# Mutating a nanobody against a Pseudoalteromonas lipoprotein

Target, a lipoprotein from Pseudoalteromonas (possibly one domain of it): MKKCLFFSLFPFFIFGCATPYKPNGMGGGYDDWKLGEGLYRVAFHGNGHSTKQQVNDYWHRRSSELCNGDYEVLEVHKTVSVMGISGELSSSLSVNQEAEIPIQIGKIQCL

Starting nanobody, numbered sequentially along the chain: QVQLQESGGGLVQAGGSLRLSCTASGRTFSIYPVGWFRQAPGKEREFVATVELIASITDYADSVKGRFTISRDNAKNTVYLQMNSLKPEDTAVYYCAARVFGSGYGGGRFQYWGQGTQVTVSS

Co-folded model of the target and the binder:
């Protein structure tokens, strides 16, 4: 039984459980690629329900998994993407302050 | 479902420049990220440069920093590698590689590779 189903059913637990830890795709996730021996570019993409802290925690989780242990953080970039919910709302109702989706991208060296 | 075609390789004197192109076809709007790798005779394939499209982050191998520039033209589905101040040590087959959105591949693997283009730098 996965926690996110219970989170959906209880309003008090909606936030905080909505950020899945999975390969990046619909709903967010991690992405990474190898730059050299023990050297990785790592990203974690949130969604409209994600906090920056959740994204940071998952970014570090993925980094630890890639290195099977400790790593040194060489770079971190925290940014946002505007959710492209869309043009049909845009005609004038404009929800241009749509959810800012947190994204954390960095570079790590496995120790 | 993604096909990559490299071009722009050739023979050049040390100190010269070349511009490699990698044109993608197929389901290209899902590519994330794109990179260049190279393999010299008798050596393992090594990372050269990548471009990440959301934050516009580029990465370069230390051996090419300041000499090579990766860029992308989204309208043409093309990624470029501008190679300046070329050295004989840059002689290799250069491969374009791509990773698709949501692939689930771990460990920094790229799923799609071009056939490669030879770059030869004479002294």
């Amino acid at each position: 039984m996965k926690k996110c189903l219970f989170f959906s059913l209880f309003p008090f637990f909606i936030f905080g459980c909505a950020t899945p830890y999975k390969p990046n795709g619909m709903g967010g996730g991690y992405d990474d690629w190898k730059l050299g021996e023990g050297l990785y570019r790592v990203a974690f993409h949130g969604n409209g329900h994600s906090t920056k802290q959740q994204v940071n925690d998952y970014w570090h989780r993925r980094s630890s998994e890639l290195c099977n242990g400790d790593y040194e953080v060489l770079e971190v970039h925290k940014t946002v993407s505007v959710m492209g919910i869309s043009g049909e709302l845009s005609s004038s109702l404009s929800v241009n302050q749509e959810a800012e989706i947190p994204i954390q991208i960095g570079k790590i060296q496995c120790l | 479902q993604v096909q990559l075609q490299e071009s722009g390789g050739g023979l050049v004197q040390a100190g010269g420049s070349l511009r490699l192109s990698c044109t993608a076809s197929g389901r290209t709007f899902s590519i994330y990220p794109v990179g260049w790798f190279r393999q010299a005779p008798g050596k393992e394939r090594e990372f050269v440069a990548t471009v990440e499209l959301i934050a516009s982050i580029t990465d370069y191998a230390d051996s090419v920093k300041g000499r090579f520039t990766i860029s992308r033209d989204n309208a043409k589905n093309t990624v470029y590698l501008q190679m300046n101040s070329l050295k004989p040590e840059d002689t290799a087959v250069y491969y374009c590689a791509a990773r698709v959105f949501g692939s689930g591949y771990g460990g920094g693997r790229f799923q799609y590779w071009g056939q490669g283009t030879q770059v030869t730098v004479s002294s």

All structures and effects on binding described here are predicted by computation, and none has been measured.

1. The first trial mutates binder tyrosine 105 to aspartate and glycine 108 to proline, both in CDR3. Tyr105 has no steady partner, while Gly108 grazes target Asp32, Trp33 and Lys34. The pair is predicted to be harmless but no help, so the starting design remains the running best. Pro108 rests against target Trp33, apparently to little effect, and Asp105 makes no lasting contact.

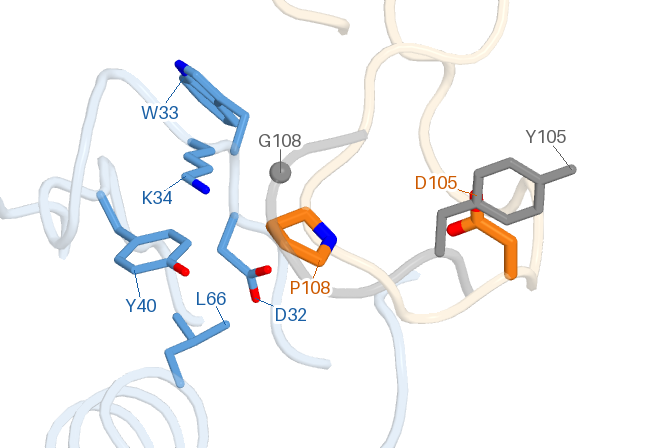
Glycine 108 to proline and tyrosine 105 to aspartate, with old side chains gray, new ones orange, and target residues, including Asp32, Trp33 and Lys34, blue. Throughout, dashed lines are the polar contacts of just the one model drawn; the text goes by what most predictions agree on, which may be fewer bonds.

2. In CDR3, arginine 99 changes to phenylalanine and glycine 102 to lysine. Arg99 forms a salt bridge with target Asp31 and a hydrogen bond to the backbone of target Asp32; Gly102 bonds backbone to backbone with target Asn24. The calculation disfavors the variant, which is dropped. It cannot be placed reliably on the target. Losing the polar partner of Asp31 is a plausible cause, though either mutation could be responsible.

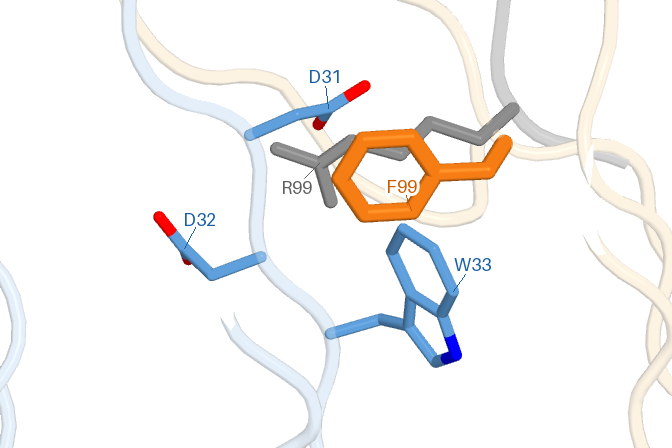
Arginine 99 to phenylalanine, with target Asp31, Asp32 and Trp33.

3. This trial takes CDR3 tyrosine 105 to glycine and phenylalanine 110 to tryptophan. Tyr105 lacks a stable contact, and Phe110 lies against target Trp33. The result is far superior by the score and becomes the running best. Trp110 keeps the Trp33 contact, and Gly105 brushes target Pro23 and Asn24. Binder Glu52, Ile54 and Arg99 gain packing with target Ile105, Thr79 and Asp31, respectively. The larger ring may cover Trp33 better, and glycine may let the loop settle, but their contributions cannot be separated.

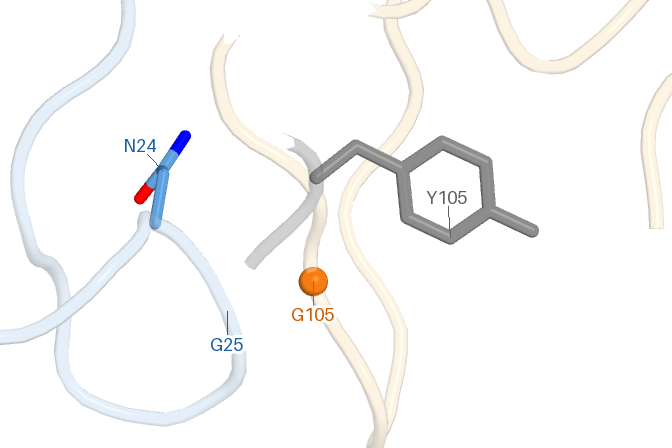
Tyrosine 105 to glycine, with target Asn24 and Gly25.

4. Binder aspartate 59 is mutated to threonine and glycine 106 to aspartate. Asp59, in CDR2, touches target Leu35 and forms salt bridges with target Arg41 and Lys107; Gly106, in CDR3, skims target Pro23 and Asp31. Together the mutations are predicted to be very harmful and are discarded. No dependable bound arrangement emerges. Threonine cannot make the salt bridges, and Asp106 might repel target Asp31, so both are suspect.

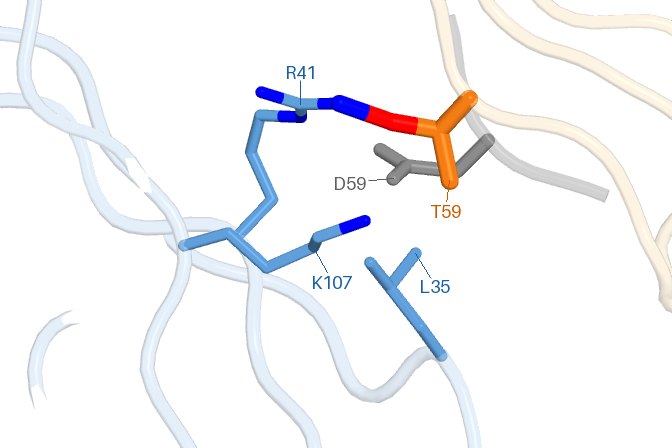
Aspartate 59 to threonine, with target Leu35, Arg41 and Lys107.

5. The mutations are leucine 53 to tryptophan in CDR2 and glycine 108 to tyrosine in CDR3. Leu53 just reaches target His45, and Gly108 now shares a backbone hydrogen bond with target Asp32. This variant is expected to be a much weaker binder and is not kept. Trp53 meets target His45, Ile103 and Ile105, but the binder shifts, Tyr108 only grazes Asp32, and binder Thr50 leaves target Trp33. Either bulky ring may be forcing the move.

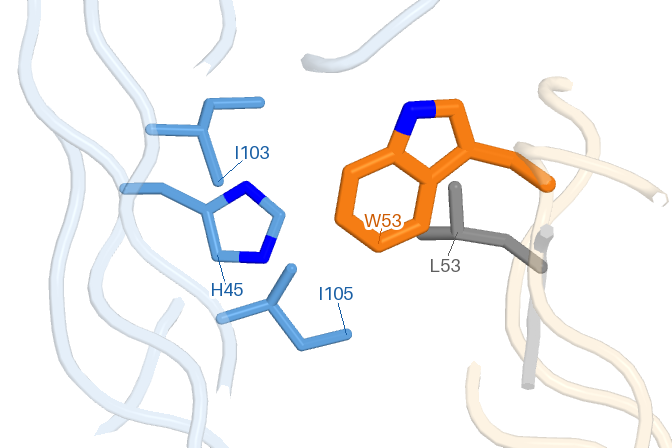
Leucine 53 to tryptophan, with target His45, Ile103 and Ile105.

6. Here threonine 50 goes to leucine in CDR2 and glycine 106 to methionine in CDR3. Thr50 sits against target Trp33, while Gly106 lightly contacts target Pro23 and Asp31. The calculation strongly disfavors the pair, leaving the running best unchanged. Leu50 still meets Trp33, Met106 finds no steady partner, and binder Arg99 loses its packing with Asp31. Added bulk at either site may disturb how CDR3 lies.

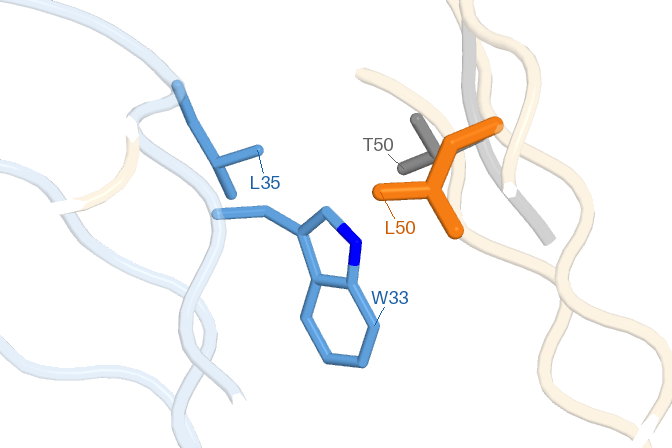
Threonine 50 to leucine, with target Trp33 and Leu35.

7. Binder glycine 106, at the fringe of target Pro23 and Asp31, is changed to arginine on its own. The mutation is predicted to diminish binding greatly and is rejected. The modelled complex is too uncertain to assign contacts. Since acidic, neutral and basic replacements have all appeared in much poorer variants, the likely requirement is glycine's small size or backbone freedom, although only this trial isolates the position.

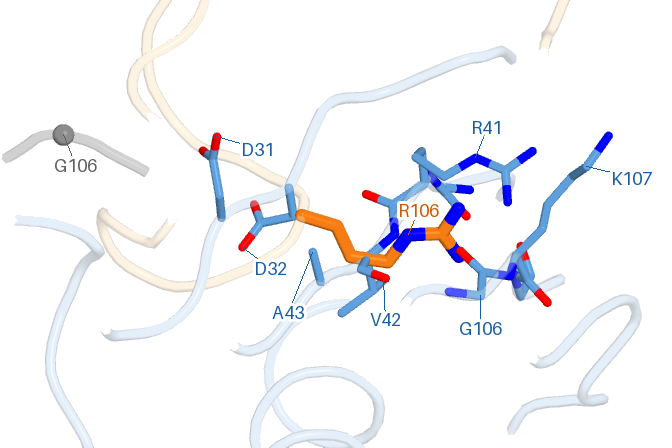
Binder glycine 106 to arginine, with target residues including Asp31, Asp32, Tyr40 and Arg41.

8. Binder arginine 99 is mutated to tyrosine. The arginine lies along target Asp31 and Trp33, pairs with the charge of Asp31, and bonds to the backbone of target Asp32. By the score the variant is far inferior, and the running best stands. With no trustworthy placement to inspect, the inference is that a large, rigid ring cannot reproduce arginine's polar contacts, even when it carries a hydroxyl.

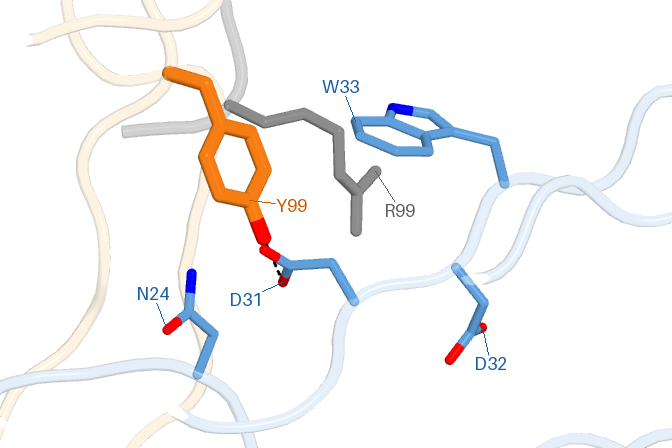
Arginine 99 to tyrosine, with target Asn24, Asp31, Asp32 and Trp33.

9. In CDR1, proline 33, which rests on target Trp33, changes to valine. This is predicted to be helpful and gives a new running best. Val33 holds the same contact while the binder shifts. Binder Tyr32 gains packing and a hydrogen bond with target Asp31, and binder Ile54 trades target Thr79 for Ile103. Binder Thr50 and Arg99 lose their packing with Trp33 and Asp31, respectively. Releasing proline's backbone constraint may let CDR1 seat better while keeping a nonpolar group on the tryptophan.

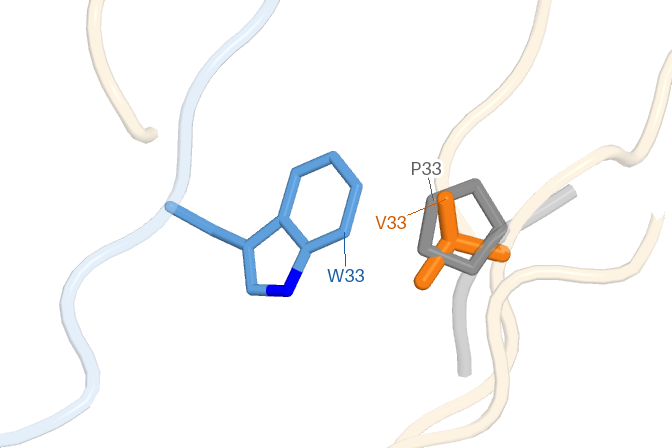
Binder proline 33 to valine, with target Trp33.

10. Threonine 28 goes to valine and serine 30 to leucine, at CDR1 positions with no consistent target contact. The calculation is essentially indifferent, and the mutations are not carried forward. Neither new side chain engages the target, which suggests that added hydrophobic surface earns nothing without a partner to bury it against.

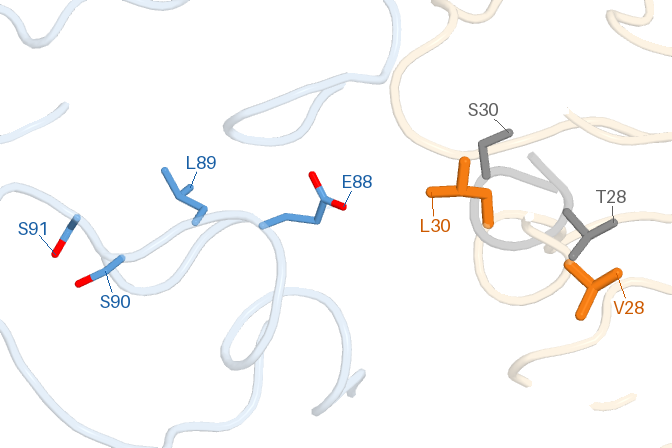
Threonine 28 to valine and serine 30 to leucine, with target Glu88, Leu89, Ser90 and Ser91.

11. This trial combines arginine 99 to histidine with arginine 109 to glutamate, both in CDR3. Arg99 has its salt bridge to target Asp31, its bond to the Asp32 backbone and a contact with Trp33; Arg109 has no steady partner. The pair is predicted to boost binding and joins the running best. His99 hydrogen-bonds to Asp31 and fits against it and Trp33, while Glu109 grazes Asp32. As the binder shifts, its Tyr32 gains target Trp33 and Ala43 and moves its hydrogen bond from Asp31 to target His45, and its Ile54 leaves target Ile103. Compact, polar histidine may permit a closer fit, but Glu109 could share the credit.

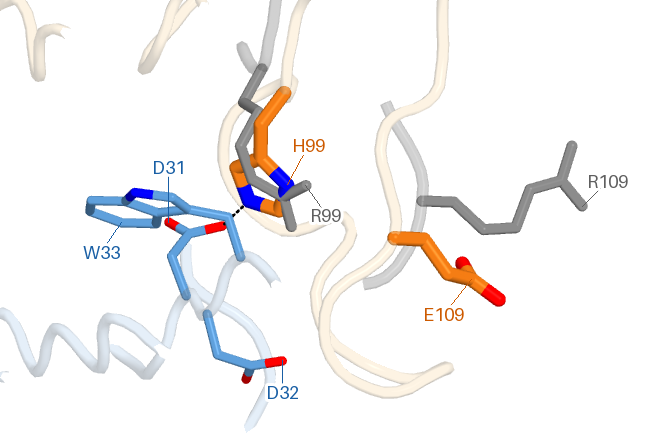
Arginine 99 to histidine and arginine 109 to glutamate, with target Asp31, Asp32 and Trp33.

12. Binder glycine 108, whose backbone now hydrogen-bonds to target Asp32 and to the backbone of target Lys34, is mutated to histidine. A much weaker binder is expected, so glycine stays. His108 only brushes target Asp32, Lys34 and Tyr40, and binder His99 loses target Trp33. A side chain probably keeps the loop from approaching the target strand. Proline was tolerated in trial 1, but that design had no such bonds to lose.

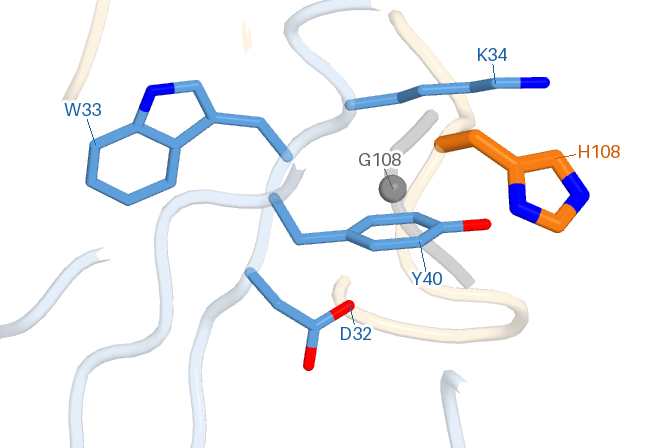
Glycine 108 to histidine, with target Asp32, Trp33, Lys34 and Tyr40.

13. Binder tyrosine 32 changes to phenylalanine and glycine 105 to arginine. Tyr32 nestles among target Asp31, Trp33, Ala43 and His45, hydrogen-bonding to the last; Gly105 skims target Arg62 and Tyr30. The variant is strongly disfavored by the calculation and set aside. Phe32 lacks the hydrogen bond and the Ala43 contact, Arg105 holds nothing steadily, and binder His99 loses packing with Asp31. The missing hydroxyl may matter, as may a positive charge introduced near Arg62.

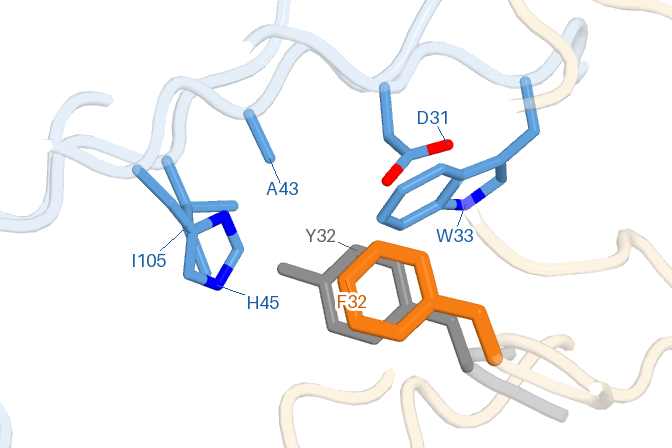
Tyrosine 32 to phenylalanine, with target Asp31, Trp33, Ala43 and His45.

14. Binder histidine 99, which bonds to target Asp31 and lies against it and Trp33, is changed to methionine. The mutation is predicted to be very harmful and is not adopted. Met99 retains only Trp33, and binder Tyr32 loses target Ala43 and His45. Binder Thr50 reaches target Leu35 and binder Glu109 forms a salt bridge with target Lys34, without making up the loss. Position 99 seems to need a well-placed hydrogen-bond donor for Asp31.

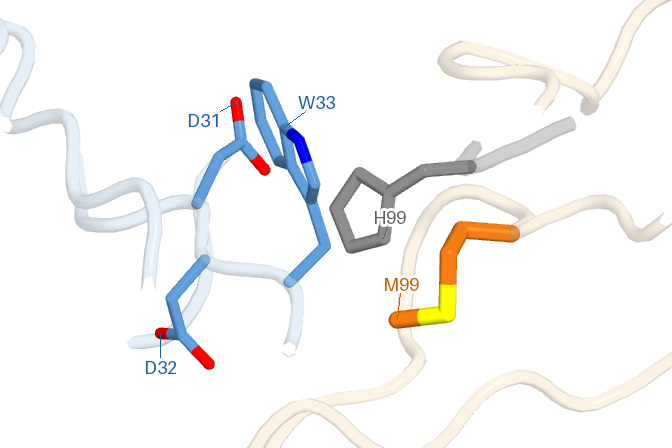
Histidine 99 to methionine, with target Asp31, Asp32 and Trp33.

15. The binder mutations are tyrosine 32 to alanine and glycine 107 to methionine. Tyr32 contacts target Asp31, Trp33, Ala43 and His45, while Gly107 lightly touches target Asp32, Tyr40, Arg62 and Leu66. The result is inferior by the score and is dropped. Ala32 merely grazes Asp31, and binder Glu52, Ile57 and Asp59 lose packing with target Ile105, His77 and Arg41, respectively. Met107 settles on Leu66 and binder His99 bonds to the Asp32 backbone, gains that may partly offset the missing ring.

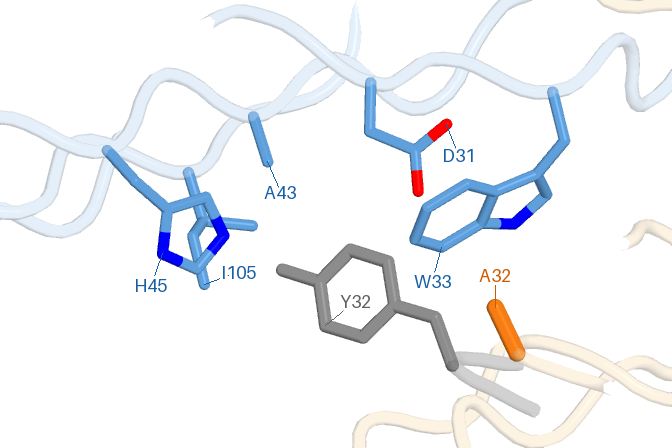
Tyrosine 32 to alanine, with target Asp31, Trp33, Ala43 and His45.

16. In CDR2, isoleucine 57, which sits against target His77 and Ile105, goes to phenylalanine. This is predicted to diminish binding, so isoleucine is retained. Phe57 touches the same residues, but binder Glu52 loses Ile105 and binder His99 loses packing with target Asp31. The larger ring perhaps props the surfaces apart.

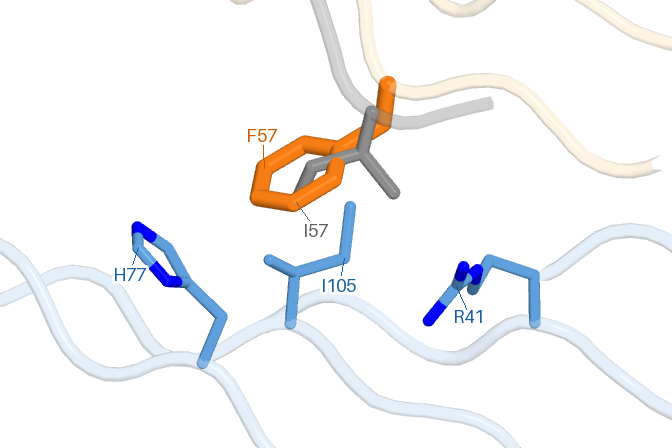
Isoleucine 57 to phenylalanine, with target Arg41, His77 and Ile105.

17. In CDR3, phenylalanine 101 is mutated to valine and glycine 108 to aspartate. Phe101 has glancing contacts with target Asn24, Asp31 and His45; Gly108 bonds through its backbone to target Asp32 and Lys34. The calculation disfavors the pair, and the running best holds. Val101 rests against Asn24, but Asp108 has no lasting contact, and binder Glu52 and His99 lose packing with target Ile105 and Asp31, respectively. The lost backbone bonds are the likelier cause, though valine's effect is not isolated.

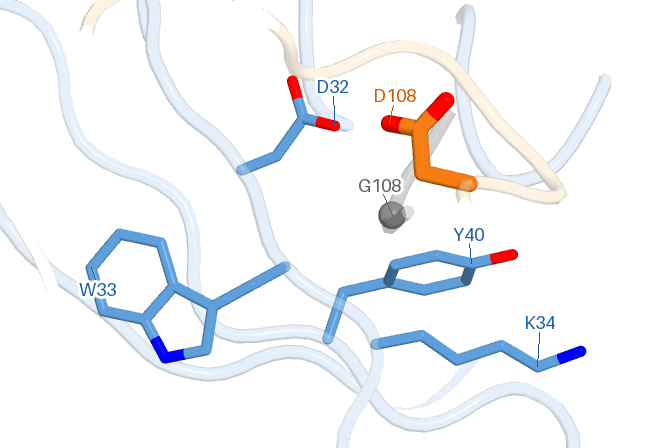
Glycine 108 to aspartate, with target Asp32, Trp33, Lys34 and Tyr40.

18. Binder glycine 108, with its backbone bonds to target Asp32 and Lys34, changes to isoleucine. The variant is far inferior by the score and is not kept. Ile108 only skims Lys34, and binder Tyr32 loses target Ala43 and His45, although binder Thr50 gains target Leu35. As with histidine, the side chain probably obstructs the backbone's approach, with effects that reach CDR1.

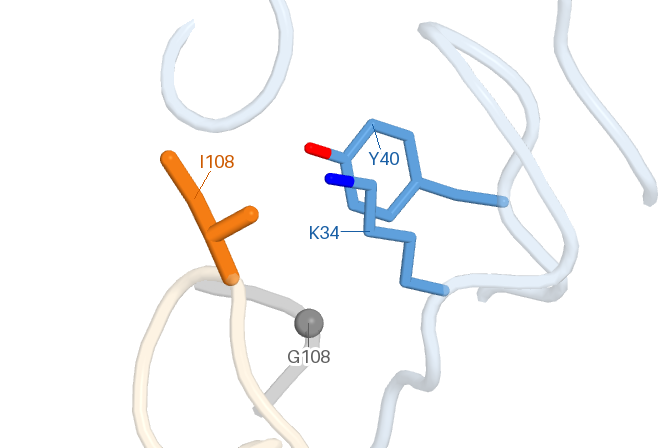
Glycine 108 to isoleucine, with target Lys34 and Tyr40.

The best design overall comes from trial 11. It carries proline 33 to valine, arginine 99 to histidine, tyrosine 105 to glycine, arginine 109 to glutamate and phenylalanine 110 to tryptophan. Its interface is modelled with confidence, and it is expected to be a much stronger binder than the start.

Final sequence: QVQLQESGGGLVQAGGSLRLSCTASGRTFSIYVVGWFRQAPGKEREFVATVELIASITDYADSVKGRFTISRDNAKNTVYLQMNSLKPEDTAVYYCAAHVFGSGGGGGEWQYWGQGTQVTVSS

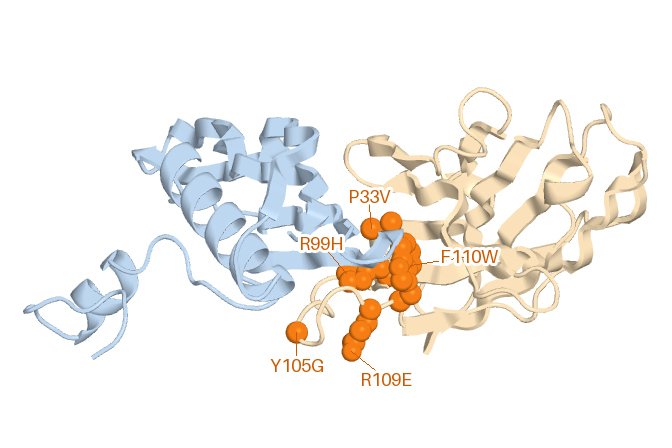
The final complex, with the target pale blue, the binder pale orange and the side chains that differ from the start as orange spheres.

The predictions favor a binder that surrounds target Trp33, here with Tyr32, Val33, Glu52, His99 and Trp110, while satisfying the polar groups nearby. Binder position 99 does best with a donor suited to target Asp31, either histidine or arginine. Valine is preferred to proline at 33. Tyrosine at 32, bonding to target His45, tryptophan at 110, and aspartate at 59, paired with target Arg41 and Lys107, also appear favored, although each was tested only alongside another mutation. Binder Phe47 covers target Leu35, and the moderately sized Ile57 suits target His77 and Ile105.

The predictions also favor a glycine-rich CDR3 that binds through its backbone, with Gly102 bonding to target Asp31, Gly104 to target Arg62, and Gly108 to target Asp32 and Lys34. In this arrangement they argue against side chains at binder positions 106 and 108, nonpolar residues or large rings at 99, and phenylalanine at 57. They give no reward for hydrophobic residues at 28 and 30, which make no steady contact with the target.